# Mutating a minibinder against a bacterial subtilisin inhibitor domain-containing protein

Target sequence: MASLFASGLLAAPLIATGTASAAPPETDLVLAVYQEETGIESSRLTCDPAAGDHRAAQAACGEIEAAAGDFTQLAGTEPQVCTFDYRPVTVVAFGSWRGTPVQYVEEFPNRCVMEQETGTVFSF

Starting binder sequence, 66 residues: GVSAKKFRKALKKLKKKFGKLGTEEKKLENSARTASFIIYVVEEDPSDEEFDKAFEKLEKAIDALN

Backbone model:
């Protein structure tokens, strides 16, 4: 039977085993900021695409990418004058960035210094 | 809610435990469990006593990774 030539419109290789679109290694982060005055606040952040309840998810993802996922290398902002009020801020990040484990814990003397050092990542 | 002193002490312990894990897979599991613990703290606003109980469970789970 020559129907094997079926005008085989469906002979299109189903190589769309587009499972080849297997998700890229996952970015799924929990970020938190603790200050005695306000308690603990958190945000979940995903990237690629940027999502979560972070008020500036796209910007935060870009800042983390520029640091190659190393939170100790966050560029922050251009130097600015911060007051030296001592209202310590503890920030944490846990989870994964593109499949690589993230564990970051840092303390800053106040929010101004924290934002200067970390950009928008912990501003949610 | 949990006191600042207790929270900071717990984080220092977690940082040390993370550094002792020998593989990326174990570090990923540690980070995922720690992330869930942080969500618990935010959502449930536990007392120091409740925090200690939950943190002890986290510590046992992380220690079992070694």

The target is a bacterial subtilisin inhibitor domain-containing protein, possibly just one domain of it. The site lies mostly on its strands, where Val30, Tyr34, Ile40, Val92, Phe94, Pro101 and Val105 offer a largely nonpolar surface alongside polar Gln103 and acidic Glu107. The binder meets it with two helices and its N-terminal loop.

Every structure and outcome here is a prediction, and none rests on a measurement. Each candidate is made from, and compared with, the parent sequence, meaning the best design so far.

## 1. p.Leu28Phe

Binder Leu28, in helix 2, rests against target Pro101. On the matter of p.Leu28Phe, predicted binding suffers, and the parent sequence stays.

Phenylalanine still meets target Pro101. Binder Lys27 gains contact with target Gln103, while binder Ser31 leaves target Gly95. The larger ring may disturb how this stretch of helix sits.

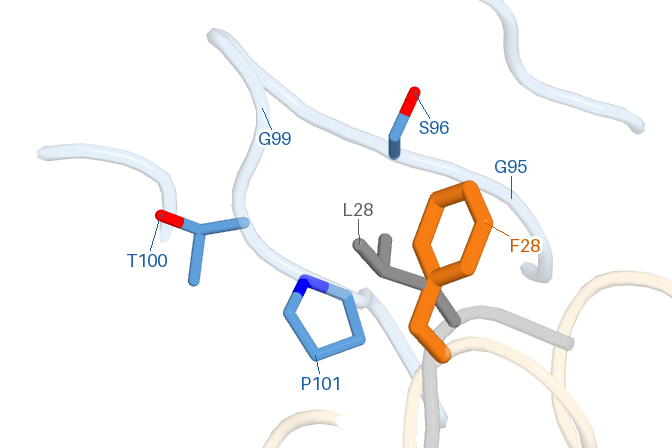
The p.Leu28Phe site, with the old side chain gray, the new one orange, and target Gly95, Ser96, Gly99, Thr100 and Pro101 blue. Only one of the repeated predictions is pictured each time, with dashes for its possible hydrogen bonds; a bond that most other predictions lack is treated as absent in the text.

## 2. p.Ser31Trp

Binder Ser31, in helix 2, lies against target Gly95 and hydrogen-bonds to the backbone of target Val102. Predicted binding to the target, given p.Ser31Trp, drops sharply.

The candidate cannot be placed reliably, so its contacts are unknown. Tryptophan probably cannot fit where serine approaches the target backbone so closely.

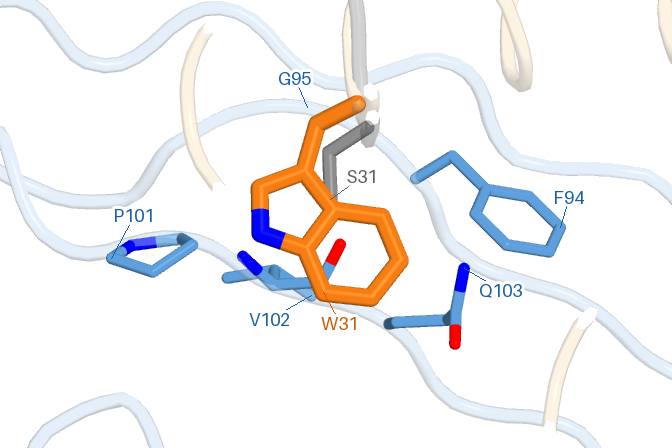
The p.Ser31Trp candidate laid onto the parent's pose, near target Phe94, Gly95, Pro101, Val102 and Gln103.

## 3. p.Glu24Leu and p.Ser31Asp

In binder helix 2, Glu24 touches target Pro101, and Ser31 engages target Gly95 and Val102. The double variant is one to drop: it is predicted to bind far worse.

No dependable binding arrangement emerges. Burying aspartate's charge against the target backbone could be costly, but the two mutations are not separated here.

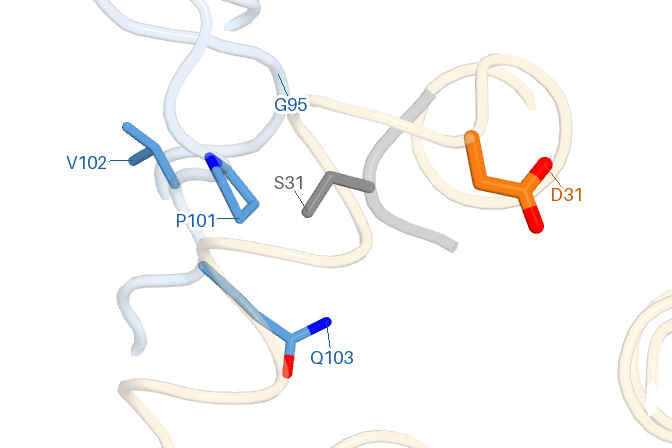
The p.Ser31Asp mutation laid onto the parent's pose, near target Gly95, Pro101, Val102 and Gln103.

## 4. p.Val2Leu and p.Ala35Glu

Val2, in the binder's opening loop, makes a backbone hydrogen bond with target Tyr34. Binder Ala35, in helix 2, sits on target Val30 and Phe94. For this pair, the computed call: far worse.

Leucine only grazes target Tyr34. Glutamate lies against target Val30, Phe94 and Gly95, close to the target's negative Asp28. Charge burial and repulsion plausibly outweigh a new salt bridge from binder Lys12 to target Glu107, though either mutation may contribute.

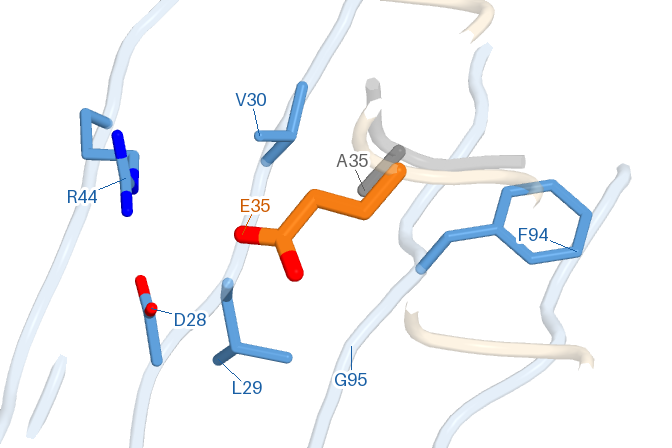
The p.Ala35Glu site with target Asp28, Val30, Arg44, Phe94 and Gly95.

## 5. p.Leu11Met

Binder Leu11, in helix 1, contacts target Val92 and Val105. With p.Leu11Met, predicted binding improves greatly, and this candidate becomes the parent sequence.

Methionine contacts target Thr90 and Val92. Binder Phe7 also reaches target Thr90, and binder Arg8 settles against target Glu107. A flexible, unbranched nonpolar chain may let helix 1 fit the strands more closely.

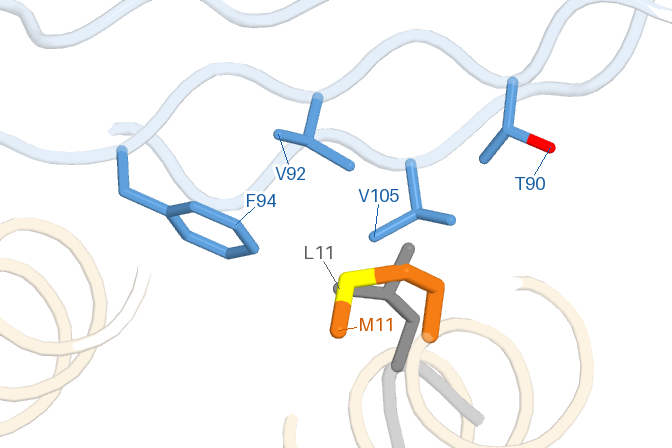
The p.Leu11Met site with target Thr90, Val92, Phe94 and Val105.

## 6. p.Ser31Trp

In the parent sequence, binder Ser31 touches target Gly95 and hydrogen-bonds to target Gln103 and the Val102 backbone. Given p.Ser31Trp on this background, modelled binding falls steeply.

Tryptophan spreads over target Asp28, Leu29, Val30, Arg44, Phe94 and Gly95, bonding to the backbones of Asp28 and Phe94. Serine's bonds are gone, however, and binder Lys15 loses a hydrogen bond to the target Val105 backbone and a salt bridge to target Glu106. The ring seems to gain its contacts at the expense of the fit elsewhere.

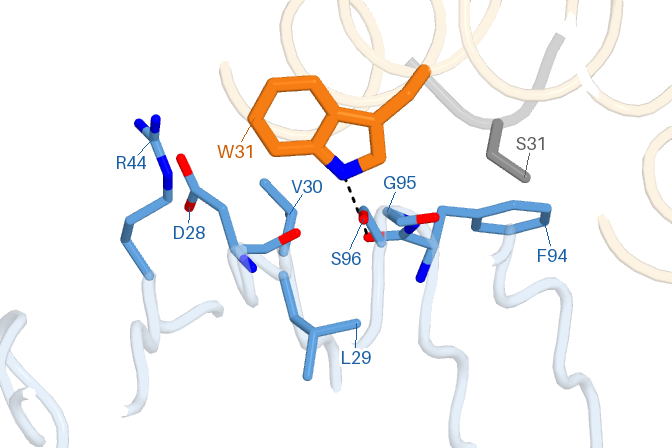
The p.Ser31Trp site with target Asp28, Leu29, Val30, Arg44, Phe94 and Gly95.

## 7. p.Val42Pro

Binder Val42, late in helix 2, leans on target Ile40 and Ser42. The p.Val42Pro variant is discarded, with much weaker binding expected.

Proline makes no lasting target contact, and binder Lys15 again loses its bonds to target Val105 and Glu106. Lacking a backbone amide hydrogen, proline probably distorts the helix as well as removing valine's packing.

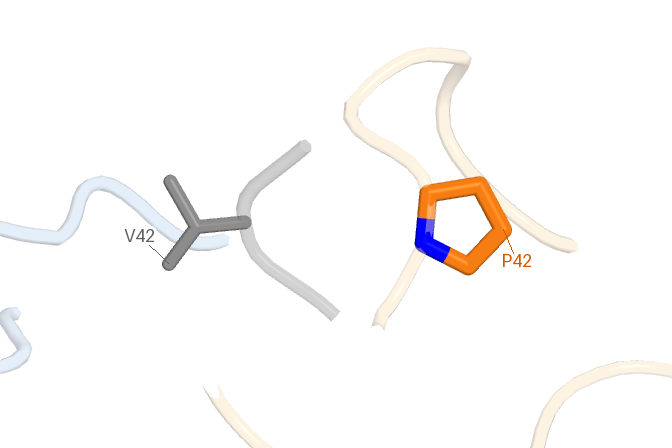
The p.Val42Pro site, with the old binder laid onto the new pose.

## 8. p.Glu24Lys

Binder Glu24 lies against target Pro101. For p.Glu24Lys, the predicted call: no real difference, so the parent sequence stays.

Lysine just brushes target Gly99, Thr100 and Pro101. Tolerance of a charge reversal suggests that charge matters little at this edge of the interface.

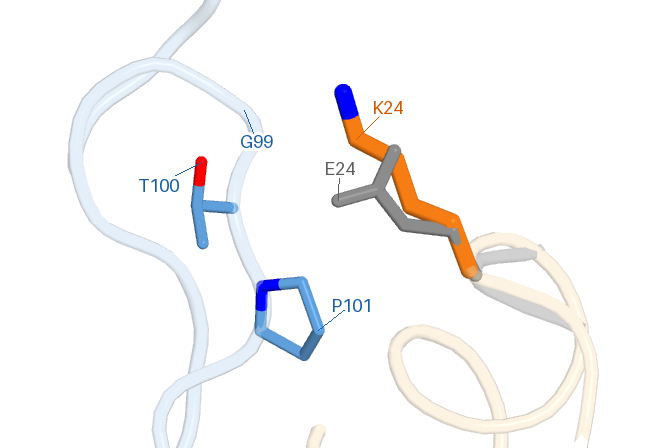
The p.Glu24Lys site with target Gly99, Thr100 and Pro101.

## 9. p.Phe18Glu

Binder Phe18, in helix 1, covers target Phe94 and Gln103. On the matter of p.Phe18Glu, computed binding suffers badly.

The binder shifts, leaving glutamate in faint contact with target Ile40. Binder Val2 and Phe7 both lose hold of target Tyr34. A carboxylate is probably a poor partner for the target's Phe94 ring, and the disruption appears to spread along the helix.

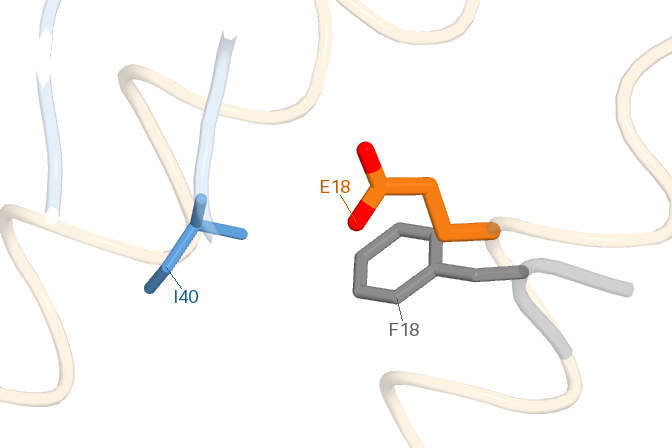
The p.Phe18Glu site with target Ile40, the old binder laid onto the new pose.

## 10. p.Phe7Leu and p.Leu28Gln

Binder Phe7, in helix 1, meets target Tyr34, Ile40 and Thr90, while binder Leu28 meets target Thr100 and Pro101. Predicted binding, given both mutations, drops a long way.

The binder adopts a different pose. The new leucine keeps target Tyr34 and Ile40 but misses Thr90, and glutamine finds no stable partner. Reduced nonpolar coverage is a likely cause, with each mutation's share unknown.

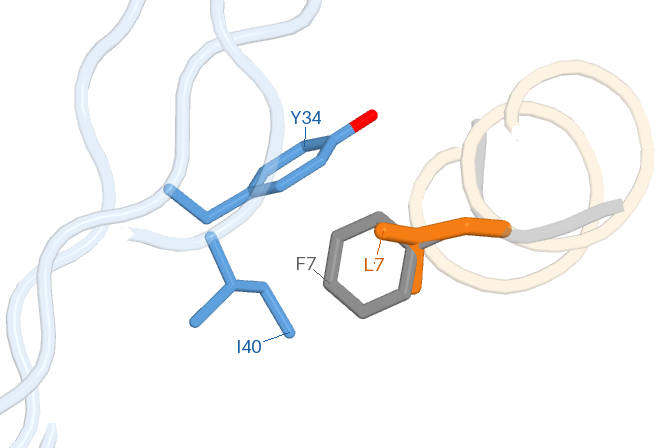
The p.Phe7Leu site with target Tyr34 and Ile40, the old binder laid onto the new pose.

## 11. p.Ile38Glu

Binder Ile38, in helix 2, nestles among target Val30, Val92 and Phe94. The p.Ile38Glu variant is dropped: it is modelled to bind far worse.

Glutamate retains only target Phe94. Binder Lys15 loses its bond to the target Val105 backbone, and binder Val42 parts from target Ser42. This hydrophobic patch presumably offers nothing to repay stripping water from a charge.

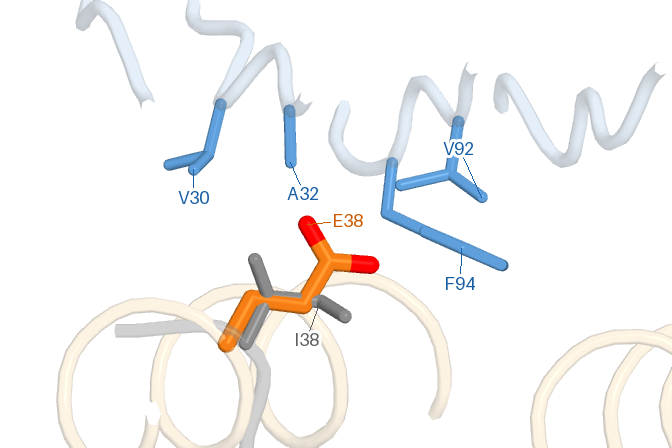
The p.Ile38Glu site with target Val30, Ala32, Val92 and Phe94.

## 12. p.Ser31Leu

Binder Ser31 sits on target Gly95, hydrogen-bonded to target Val102 and Gln103. For p.Ser31Leu, the modelled call: worse.

Leucine touches target Gly95 and Ser96, but its side chain cannot hydrogen-bond, and binder Lys15 loses its bonds to target Val105 and Glu106. As with tryptophan, added packing apparently cannot replace a small, well-placed hydroxyl.

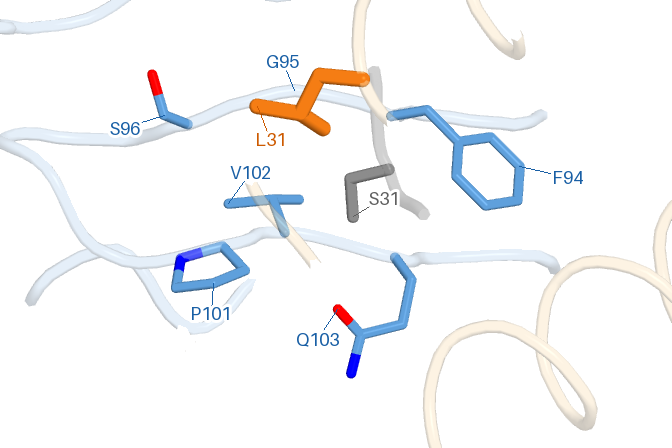
The p.Ser31Leu site with target Gly95, Ser96, Val102 and Gln103.

## 13. p.Leu28Asn and p.Ile39Glu

In binder helix 2, Leu28 contacts target Thr100 and Pro101, and Ile39 contacts target Val30 and Arg44. With these two mutations, predicted binding suffers heavily.

Asparagine only skims target Ser96. Glutamate holds no steady contact, even with the target's positive Arg44, and binder Ile38 loses target Val92 and Phe94. Together, the polar replacements probably loosen helix 2.

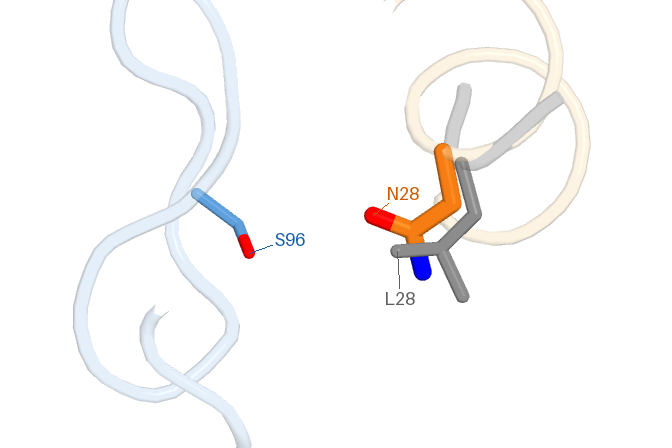
The p.Leu28Asn site with target Ser96, the old binder laid onto the new pose.

## 14. p.Phe18Ile and p.Gly19Leu

In binder helix 1, Phe18 touches target Phe94 and Gln103, while Gly19 has no consistent target contact. Predicted binding, given this pair, rises, and both mutations enter the parent sequence.

The pose shifts, with isoleucine on target Phe94 and leucine on target Gln103. Binder Arg8 gains a hydrogen bond to target Thr90, which binder Phe7 and Met11 leave, and Phe7 reaches target Val92. Binder Ala4 moves its backbone hydrogen bond from target Tyr34 to Glu36. Two aliphatic chains may fit better than one ring, and replacing glycine may steady the helix, but neither mutation can be credited alone.

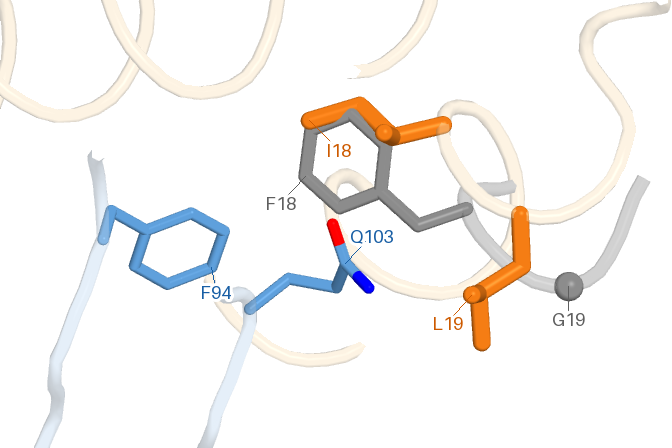
The p.Phe18Ile and p.Gly19Leu sites with target Phe94 and Gln103, the old binder laid onto the new pose.

## 15. p.Lys15Arg

Binder Lys15, in helix 1, now lies along target Gln103 and Val105. The p.Lys15Arg variant shows no clear gain or loss in predicted binding and is not carried forward.

Arginine keeps both contacts and adds a hydrogen bond to the target Gln103 backbone. That bond may merely replace one with water, leaving the two long, positive chains about equivalent.

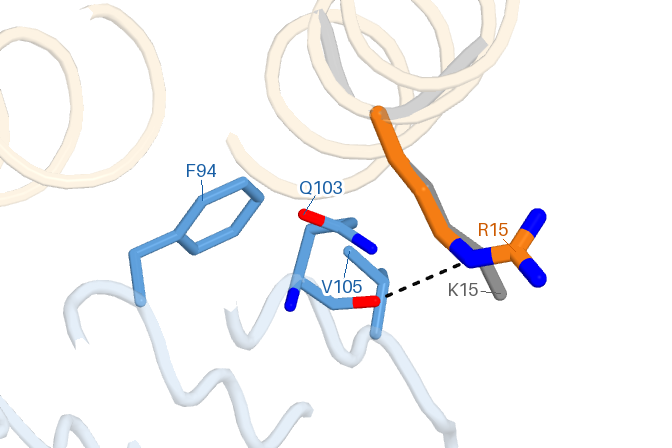
The p.Lys15Arg site with target Phe94, Gln103 and Val105.

## 16. p.Ala35Trp and p.Val42Ser

Binder Ala35 faces target Val30 and Phe94, and binder Val42 faces target Ile40 and Ser42. For this pair, the predicted call: far worse.

The complex is too uncertain for contacts to be read. Tryptophan may crowd a space suited to alanine, while serine may give up useful nonpolar packing.

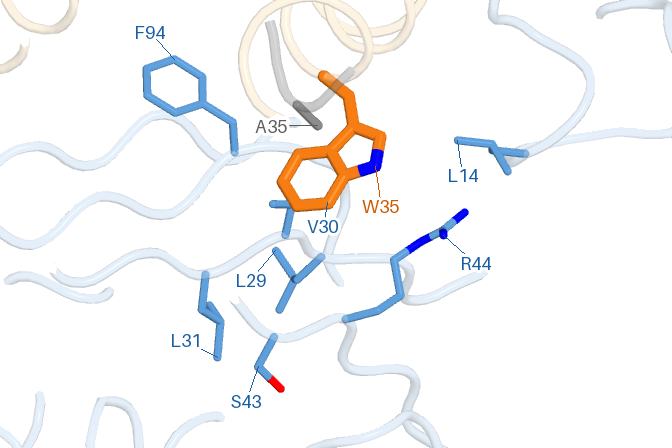
The p.Ala35Trp mutation laid onto the parent's pose, near target Leu29, Val30, Arg44 and Phe94.

## 17. p.Glu24Ala and p.Ser31Glu

Binder Glu24 touches target Pro101, and binder Ser31 engages target Gly95, Val102 and Gln103. On the matter of these mutations, computed binding suffers severely.

Alanine still meets target Pro101. The new glutamate touches target Gly95 without serine's hydrogen bonds, and binder Ala35, Ile38 and Val42 lose target Phe94, Val92 and Ser42, respectively. Binder position 31 is the likelier cause, given the earlier single mutations, though this pair does not isolate it.

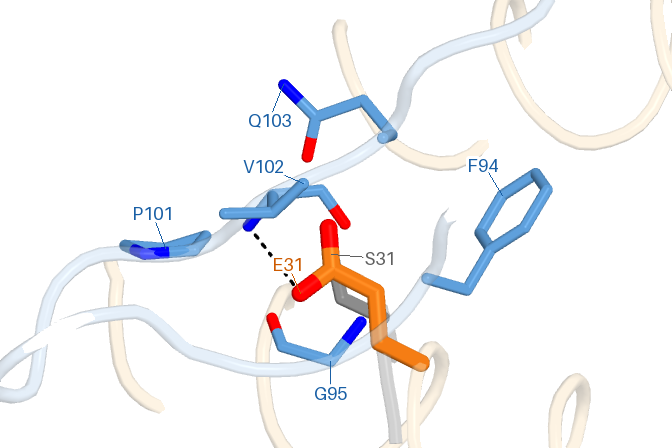
The p.Ser31Glu site with target Phe94, Gly95, Pro101, Val102 and Gln103.

## The best design and what the target favors

Candidate 14 is the best overall. It carries p.Leu11Met, p.Phe18Ile and p.Gly19Leu, has a confidently modelled interface, and is predicted to bind far better than the start.

Final binder sequence: GVSAKKFRKAMKKLKKKILKLGTEEKKLENSARTASFIIYVVEEDPSDEEFDKAFEKLEKAIDALN

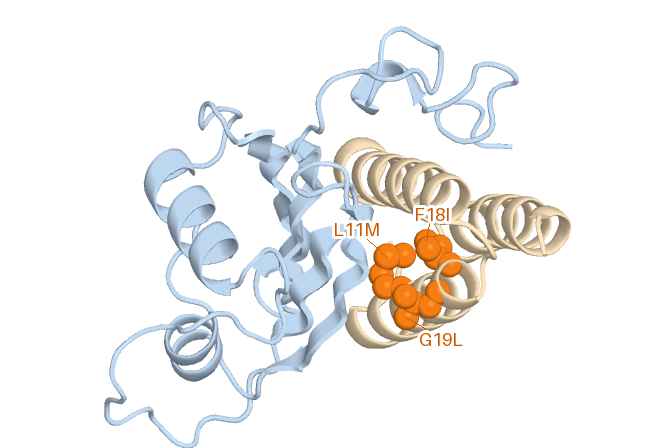
The whole final complex, with the target pale blue, the binder pale orange, and side chains that differ from the start as orange spheres.

On binder helix 1, the predictions favor a well-fitted nonpolar face: Phe7 against target Tyr34, Ile40 and Val92, flexible Met11 against target Val92 and Val105, and the Ile18 and Leu19 pair against target Phe94 and Gln103. Binder Arg8 adds a salt bridge to target Glu107, and position 15 accepts lysine or arginine.

On binder helix 2, they favor small residues where the target is close: Ser31, hydrogen-bonded to target Val102 and Gln103, and probably Ala35. Around these, they favor aliphatic chains, with Leu28 on target Pro101, Ile38 and probably Ile39 on the patch around target Val30, and Val42 on target Ile40. Binder position 24 tolerates either charge.

The predictions disfavor acidic side chains at binder positions 18 and 38, bulk at 31, phenylalanine at 28 and proline at 42. On the weaker evidence of paired mutations, they also disfavor negative charge at 31, 35 and 39, bulk at 35 and polar side chains at 28.